Mutating an antibody against a Pseudanabaena HEAT repeat protein

The starting design is an antibody Fv that sits across several helices and loops of its target, a HEAT repeat domain-containing protein from an unclassified Pseudanabaena. All structures and binding changes here are computational predictions, not observations.

Target: MNYSETLLKLCILGLKGDDPVVQQSAISNLGQLANTPYADSALEIILEVANSKKVTVRVQVASALRNFEDPRVESALVKLRNDSDYRVVAATLEWLT

Starting design: VH: QVQLVQSGAEVKKPGSSVKVSCKASGGTFGNPYVSWVRQAPGQGLEWMGWIDTRVGYTNYAQKFQGRVIITADESSNTAYMELNSLKSEDTAVYYCAKGGAYTTSSGRIRYTNYLEIWGQGTMVTVSS VL: DIVLTQTPLSLPVSLGDQASISCRSSQSLLNNVGDTYLHWYLQKPGQSPKLLIYKVSNRASGVPDRFSGSGSGTDFTLKISRVEAEDLGVYFCSQAGQSRRTTFGAGTKLELK

A model of the two together, with the target as the first chain:
Amino acid sequence: MNYSETLLKLCILGLKGDDPVVQQSAISNLGQLANTPYADSALEIILEVANSKKVTVRVQVASALRNFEDPRVESALVKLRNDSDYRVVAATLEWLT
Amino acid sequence: QVQLVQSGAEVKKPGSSVKVSCKASGGTFGNPYVSWVRQAPGQGLEWMGWIDTRVGYTNYAQKFQGRVIITADESSNTAYMELNSLKSEDTAVYYCAKGGAYTTSSGRIRYTNYLEIWGQGTMVTVSS
Amino acid sequence: DIVLTQTPLSLPVSLGDQASISCRSSQSLLNNVGDTYLHWYLQKPGQSPKLLIYKVSNRASGVPDRFSGSGSGTDFTLKISRVEAEDLGVYFCSQAGQSRRTTFGAGTKLELK
């Protein structure tokens, strides 16, 4: 089992929990897989949590999405750009290229 | 070309469980997402869920949440669908299916979500 | 979940007729990047479903050009310009969305009059 696969499995476990700090860390680490053979899987998981009730999770999702070269990113960022919480909206605007 | 070969027909009693296997033959899974779809006699197609066979991440249809367990054994190129607390309404043909993959101009692999390859189906009959 | 409504549920035809099958989605399937994951499958009696059309209008390998798909947003159509005997069976539309969460229409049975 290679490092990227192990990291992905650990992130999945972290997201099953209830701790927003662990969840933020998991999403950040999933973003680091964007240039690996696991990018598609990592993005799928990030998109699954994109509508979390936790603002801190949605902020981290917005940040992590920028690492991926995938058509699904823009659709998700459009939704997050219309978020009710300004911190989520700001995260979608920080790095637009 | 990869083919999906499923386990044989089963007859089960209400309240029991069934576990159907789906083996990739002629290669590895390729596209790691394996979906399960069922069809009751004379009825339409019903999506049950999928698994990412490389890492074990699953996504289930709400109707089956809590009753279905989809797993994979990467070393044997086999996915499994287990359905618990069987009822007569669960009598159906159960299919596994998967899509393909393509490479973008930047060299990244993407996996399709339309189901190009289907197993032969497994009849599960639930009767007392 | 997204609901797909197919009409008609049964479509009696004569060989050589033009056939048209509608699929309507409870929500728009249009995304911001131009992909619409609306697909069509044909299931012949005793067989597994087979992919016919993917992403609205693209024919799968080996599918004759008498089959065409069209539509956008919530309204989609599969047309057969001249029905042949091997086209008989049940047609399903399907959507898969961004998370591969799939739904199917109820099916349209194409059958001889």

Residues are numbered sequentially along each chain. Heavy-chain V55 and Y57 cover a largely hydrophobic patch around target L8, I12 and I45. Heavy-chain Y33, D52, R54 and N59 form hydrogen bonds nearby, while the CDR-H3 loop reaches target D40, E69 and D70. Light-chain V33 rests on target P71 and E74, and light-chain R100 forms salt bridges with target D40 and E44. Each design is compared with its parent, the best design so far.

1. Q: What does heavy-chain S106Y do in CDR-H3? A: Predicted binding is greatly reduced. The serine hydrogen-bonds to target E69, and a rigid ring may be unable to place its hydroxyl in the same spot. The mutant has no reliable pose to confirm this.

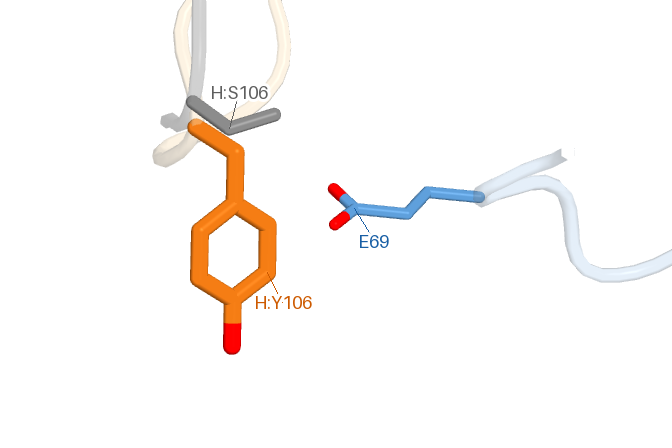
Heavy-chain S106Y beside target E69, with the old side chain gray, the new one orange and target residues blue. Here and below, any dashes link polar atoms that lie close in one sampled model; the text follows the consensus of the predictions, so the two can differ.

2. Q: How does heavy-chain I109W, in the same loop, fare? A: It reduces predicted binding. Isoleucine only grazes target D40. Tryptophan might crowd the loop, but its placement is uncertain and the contacts do not explain the loss.

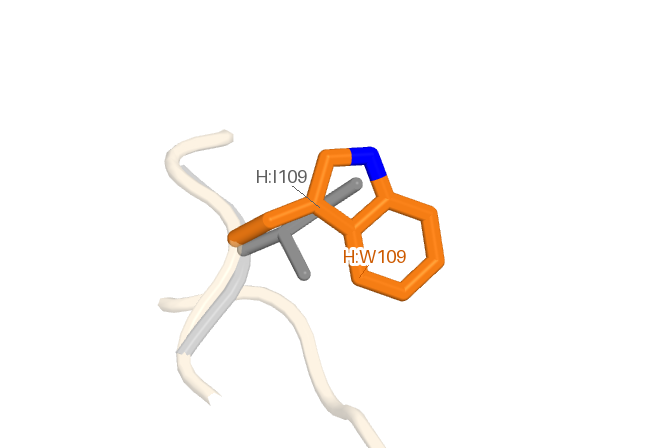
A close view of heavy-chain I109W.

3. Q: What follows from combining heavy-chain Y33L and S106P with light-chain V33I? A: Predicted binding is sharply reduced, and the complex cannot be modelled reliably. The heavy-chain mutations remove hydroxyls that bond to target D40 and E69, while isoleucine adds bulk beside target P71 and E74. Any of these could contribute.

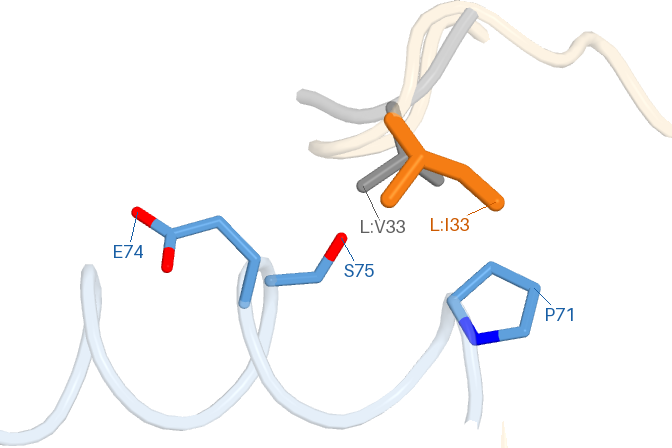
Light-chain V33I, overlaid on the parent's pose, with target P71, E74 and S75.

4. Q: What about light-chain N31L in CDR-L1? A: Predicted binding is improved, and this design becomes the parent. Asparagine brushes target S75, whereas leucine lightly touches target P71 and R72 too. Light-chain D35 gains packing on target P71 as light-chain N32 loses it on target V78. A nonpolar side chain plausibly settles the loop better against the proline ring.

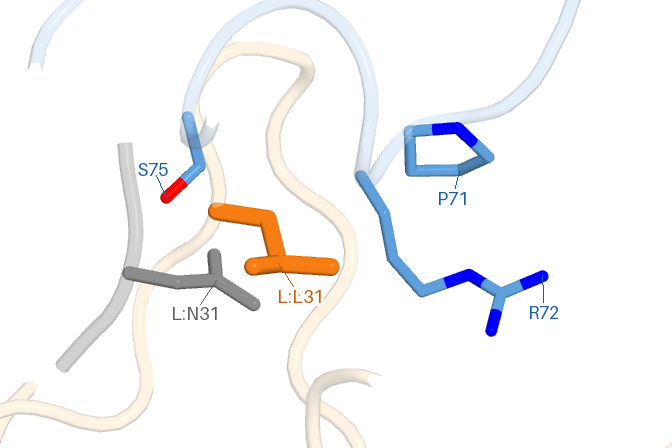
Light-chain N31L with target P71, R72 and S75.

5. Q: How does heavy-chain N59D in CDR-H2 compare with the parent? A: Predicted binding is greatly reduced. Asparagine hydrogen-bonds to target E48. No dependable pose emerges for aspartate, but replacing a donor with a negative charge probably turns attraction into repulsion.

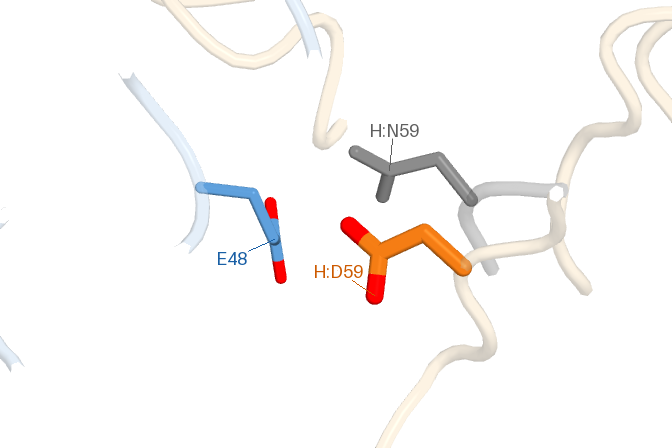
Heavy-chain N59D beside target E48.

6. Q: What happens with light-chain V33N in CDR-L1? A: Predicted binding is reduced. In this parent, valine has no persistent target contact. Asparagine lies against target P71 and light-chain Q98 meets target R72, but light-chain D35 loses its contact with the proline. The rearranged packing may be a poor trade.

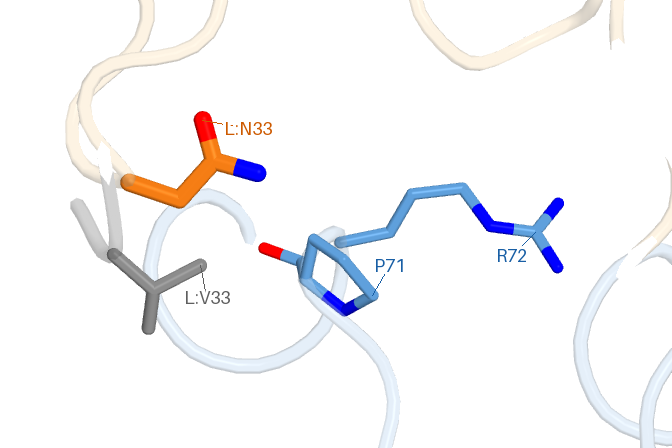
Light-chain V33N with target P71 and R72.

7. Q: What do heavy-chain Y57R and R110Y do together with light-chain S99T? A: They strongly reduce predicted binding, leaving the pose uncertain. Y57R puts a charge where a ring covers target I12 and I45, a plausible cost. R110Y removes a salt bridge to target D70, and S99T alters a residue skimming target E44, L47, E48 and R72. This design cannot separate their effects.

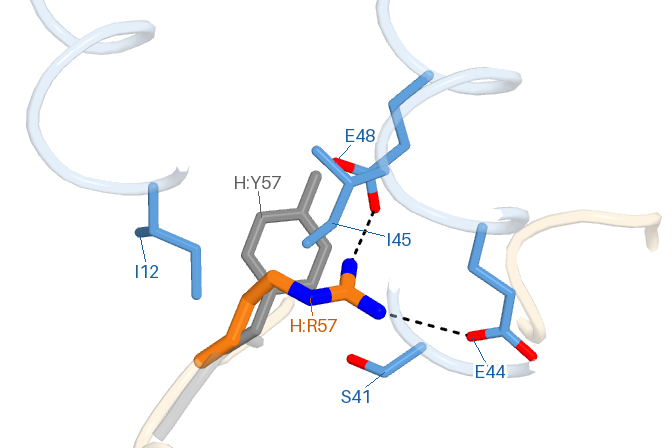
Heavy-chain Y57R with target I12, I45 and E48.

8. Q: What is the effect of heavy-chain R54I in CDR-H2? A: A large reduction in predicted binding. Arginine lies against target Y38 and hydrogen-bonds to target S41 and the P37 backbone. Isoleucine cannot make those bonds, and this parent apparently has nothing to offset their loss. No trustworthy pose is found.

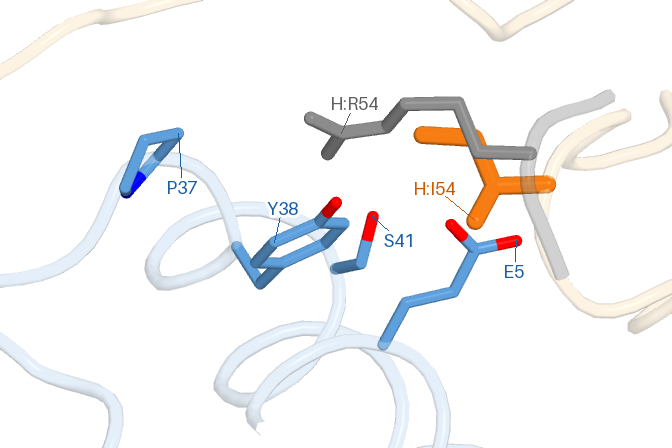
Heavy-chain R54I with target E5, P37, Y38 and S41.

9. Q: How does light-chain S99A in CDR-L3 fare? A: Predicted binding is reduced. Serine lightly touches target E44, L47, E48 and R72, while alanine grazes only the glutamates. The hydroxyl may suit these polar surroundings, though such faint contacts explain little.

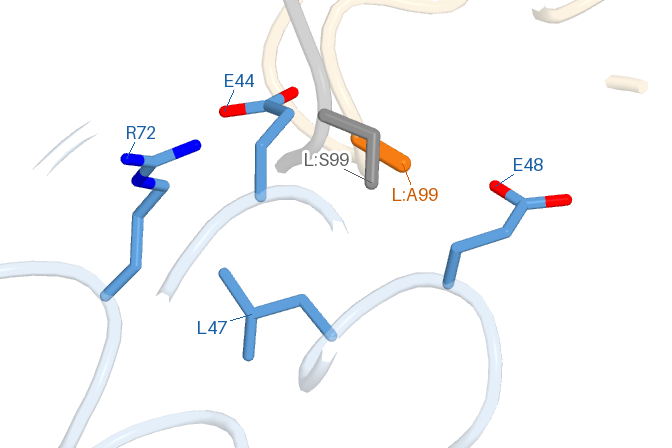
Light-chain S99A with target E44, L47, E48 and R72.

10. Q: What if heavy-chain R54I, Y57R and S106R come together? A: Predicted binding is greatly reduced. The mutations replace, respectively, a side chain bonded to target P37 and S41, a ring on target I12 and I45, and a hydroxyl bonded to target E69. R54I alone is already costly in this parent, and the new pose is unreliable, so the other mutations cannot be judged.

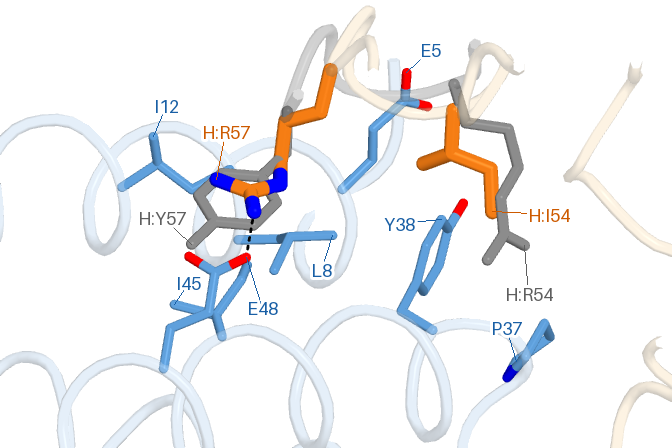
Heavy-chain R54I and Y57R with target residues including I12, P37, Y38 and I45.

11. Q: What does heavy-chain R108K do in CDR-H3? A: Predicted binding is essentially unchanged, and the parent keeps arginine. Arginine rests against target E69, whereas lysine hydrogen-bonds to target N35. Another long, positive side chain seems able to trade one contact for another.

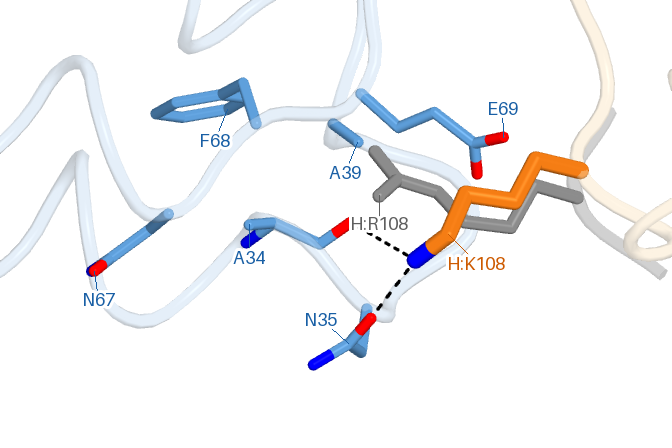
Heavy-chain R108K with target A34, N35, N67 and E69.

12. Q: How does the pairing of heavy-chain R54I and R110Y turn out? A: It improves predicted binding, and both mutations pass into the parent. Isoleucine gives up arginine's hydrogen bonds and lies against target E5 and Y38. Tyrosine loses the salt bridge to target D70 but keeps the bond to the target E69 backbone and spreads over target A39, D40, E69 and D70. Heavy-chain Y102 and T104 gain hydrogen bonds to target D70 and E69, respectively, while light-chain R100 loses packing on target E44. Only R110Y distinguishes this from design 8, so it earns the credit in this background, perhaps by seating CDR-H3 better. Whether R54I adds anything is unresolved.

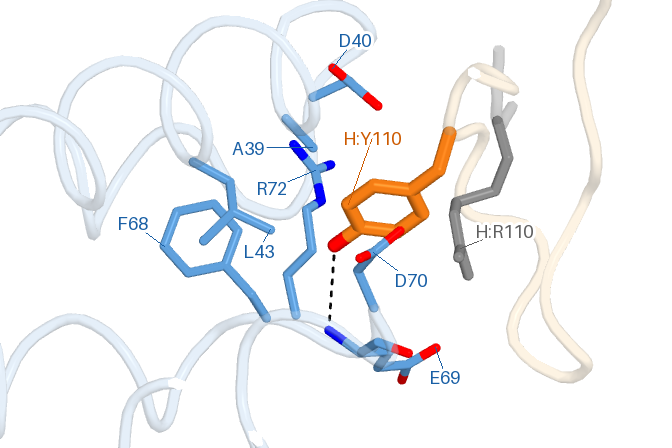
Heavy-chain R110Y with target A39, D40, E69 and D70.

13. Q: What about heavy-chain Y111H in CDR-H3? A: Predicted binding is sharply reduced. Tyrosine presses against target D40 and bonds to it through its own backbone. The smaller, more polar histidine may fail to hold that backbone in place, although its own placement is uncertain.

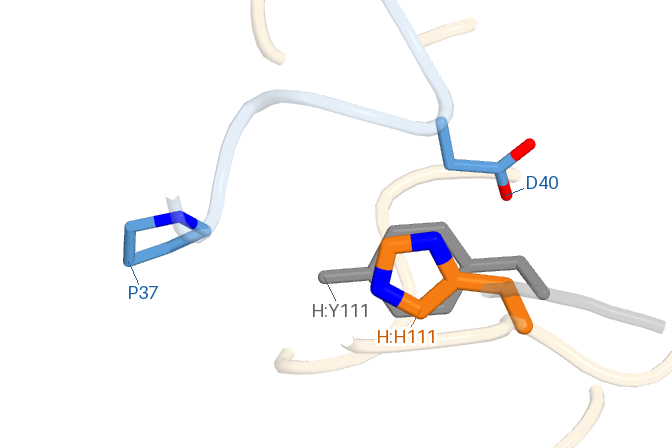
Heavy-chain Y111H with target P37 and D40.

14. Q: What comes of heavy-chain S106R with light-chain N32S and G97L? A: Predicted binding is improved, and all three carry forward. Arginine trades serine's hydrogen bond for packing on target E69, where its flexibility and positive charge may suit better than the tyrosine of design 1. Light-chain S32 turns a glancing contact with target E74 into packing, and light-chain L31 settles onto target P71 and R72. Light-chain L97, like the glycine it replaces, makes no lasting target contact. No single mutation can be credited.

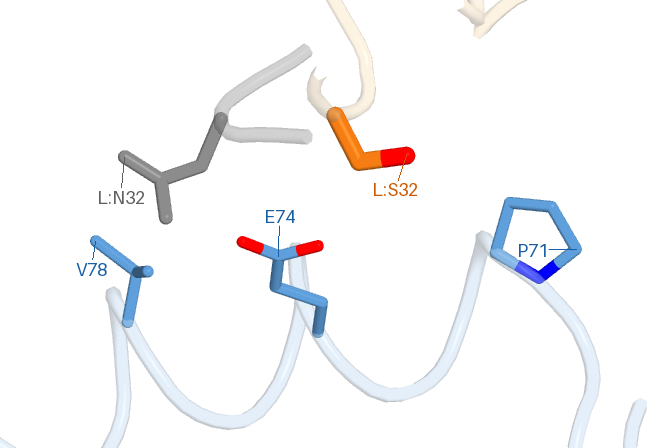
Light-chain N32S with target P71, E74 and V78.

15. Q: What happens when the reversions heavy-chain I54R and light-chain L31N accompany light-chain S99V? A: Predicted binding is greatly reduced. Arginine regains its bond to target S41, but asparagine keeps only target P71 from leucine's contacts. Valine meets target E44 and L47, giving up the hydrogen bond that serine makes to target E48 in this parent. Among other shifts, heavy-chain Y102 loses its bond to target D70. The losses seem to outweigh the gains, with no one cause isolated.

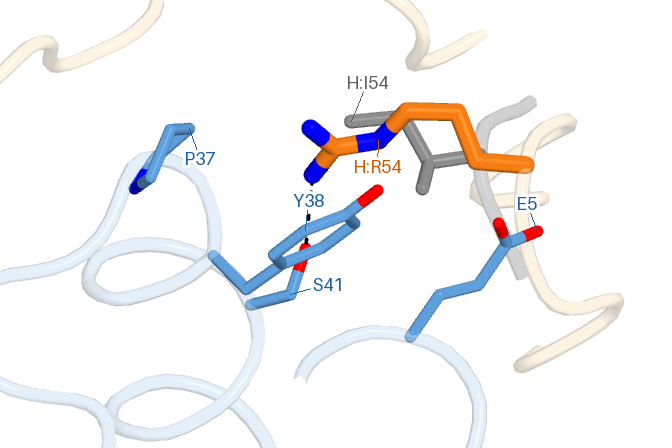
Heavy-chain I54R with target E5, P37, Y38 and S41.

16. Q: How do heavy-chain Y102L and light-chain L31W fare together? A: They strongly reduce predicted binding. Y102L removes the hydrogen bond to target D70 and leaves no stable contact in its place. Tryptophan still covers target P71 and R72 and bonds to the proline's backbone, but loses target S75. Heavy-chain Y110 shifts from target A39, D40 and F68 toward P71, suggesting that either mutation, or both, unsettles CDR-H3.

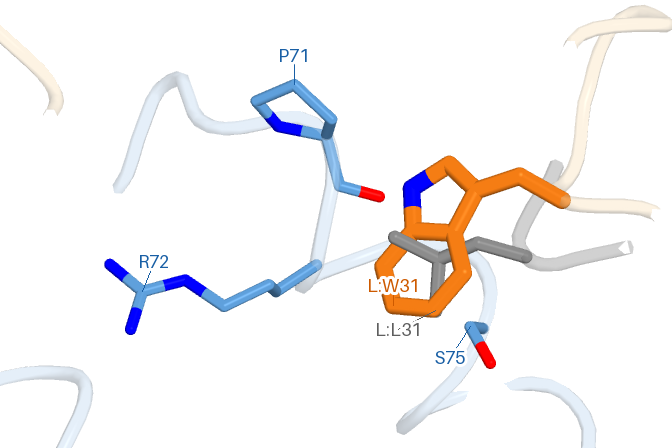
Light-chain L31W with target P71, R72 and S75.

17. Q: What does heavy-chain R108Y do? A: Predicted binding is greatly reduced. In this parent, arginine forms a salt bridge with target E69 and hydrogen bonds to target N35 and the backbones of target A34 and N67. Tyrosine merely rests on target N35, and heavy-chain Y110 loses its bond to the target E69 backbone. Since an earlier parent tolerates lysine, positive charge and flexible reach probably matter here.

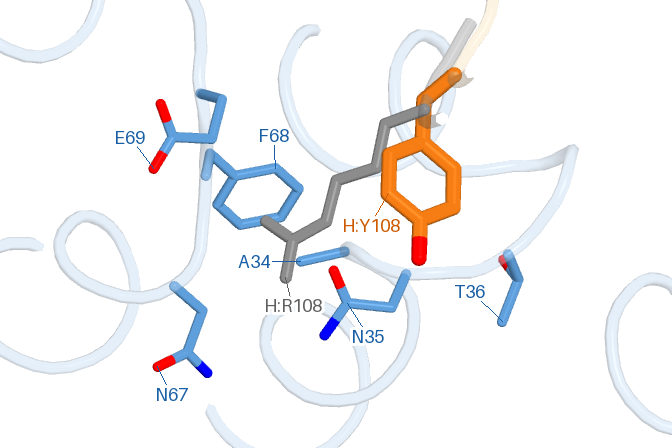
Heavy-chain R108Y with target A34, N35, N67 and E69.

18. Q: What is the effect of heavy-chain Y110D and Y111L? A: Predicted binding is sharply reduced, with no convincing pose. Both rings that lie against target D40 disappear, and aspartate brings negative charge toward target D40, E69 and D70. Lost packing and repulsion are both plausible causes.

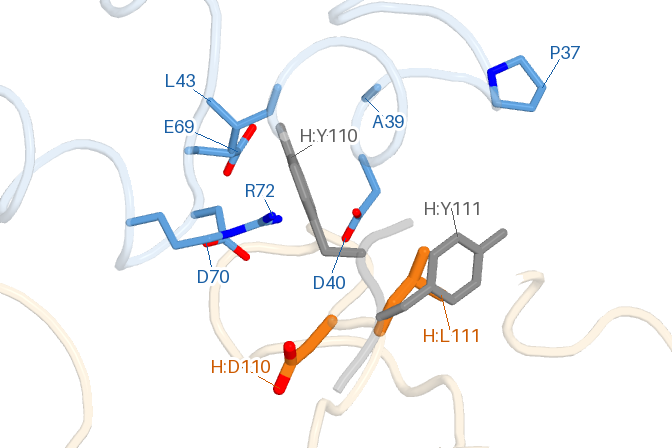
Heavy-chain Y110D and Y111L, overlaid on the parent's pose, with target A39, D40, E69 and D70.

Design 14 is the best overall, with a confidently modelled interface and predicted binding greatly improved over the start. It carries heavy-chain R54I, S106R and R110Y and light-chain N31L, N32S and G97L.

Final design: VH: QVQLVQSGAEVKKPGSSVKVSCKASGGTFGNPYVSWVRQAPGQGLEWMGWIDTIVGYTNYAQKFQGRVIITADESSNTAYMELNSLKSEDTAVYYCAKGGAYTTSRGRIYYTNYLEIWGQGTMVTVSS VL: DIVLTQTPLSLPVSLGDQASISCRSSQSLLLSVGDTYLHWYLQKPGQSPKLLIYKVSNRASGVPDRFSGSGSGTDFTLKISRVEAEDLGVYFCSQALQSRRTTFGAGTKLELK

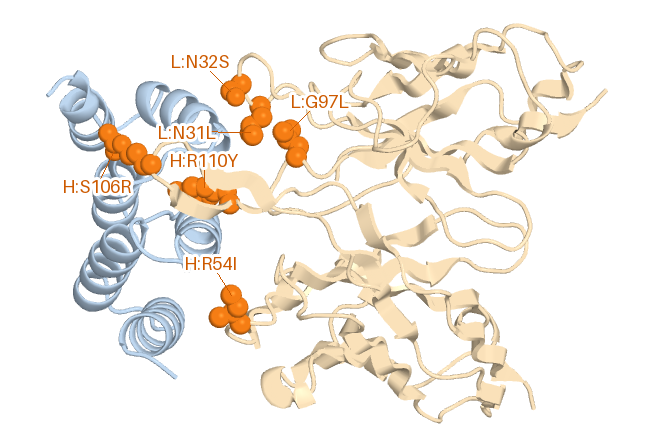
The final complex, with the target pale blue, the binder pale orange and side chains that differ from the start as orange spheres.

Against the acidic surface of target D40, E69 and D70, the predictions favor aromatic packing and hydrogen bonds alongside positive charge. That means tyrosines at heavy-chain 110 and 111, probably another at heavy-chain 102, and a long, positive side chain at heavy-chain 108. Serine or arginine is accommodated at heavy-chain 106. Near target E48, they favor neutral donors: heavy-chain N59 and light-chain S99. Nonpolar packing comes from leucine at light-chain 31 against target P71, and from heavy-chain V55 and Y57 around target I12, though neither of the latter is tested alone.

The predictions disfavor acids facing the target's carboxylates, tyrosine at heavy-chain 106 or 108, tryptophan at heavy-chain 109, histidine at heavy-chain 111 and asparagine at light-chain 33. Isoleucine at heavy-chain 54 fares well only alongside heavy-chain Y110, so those positions are best judged together.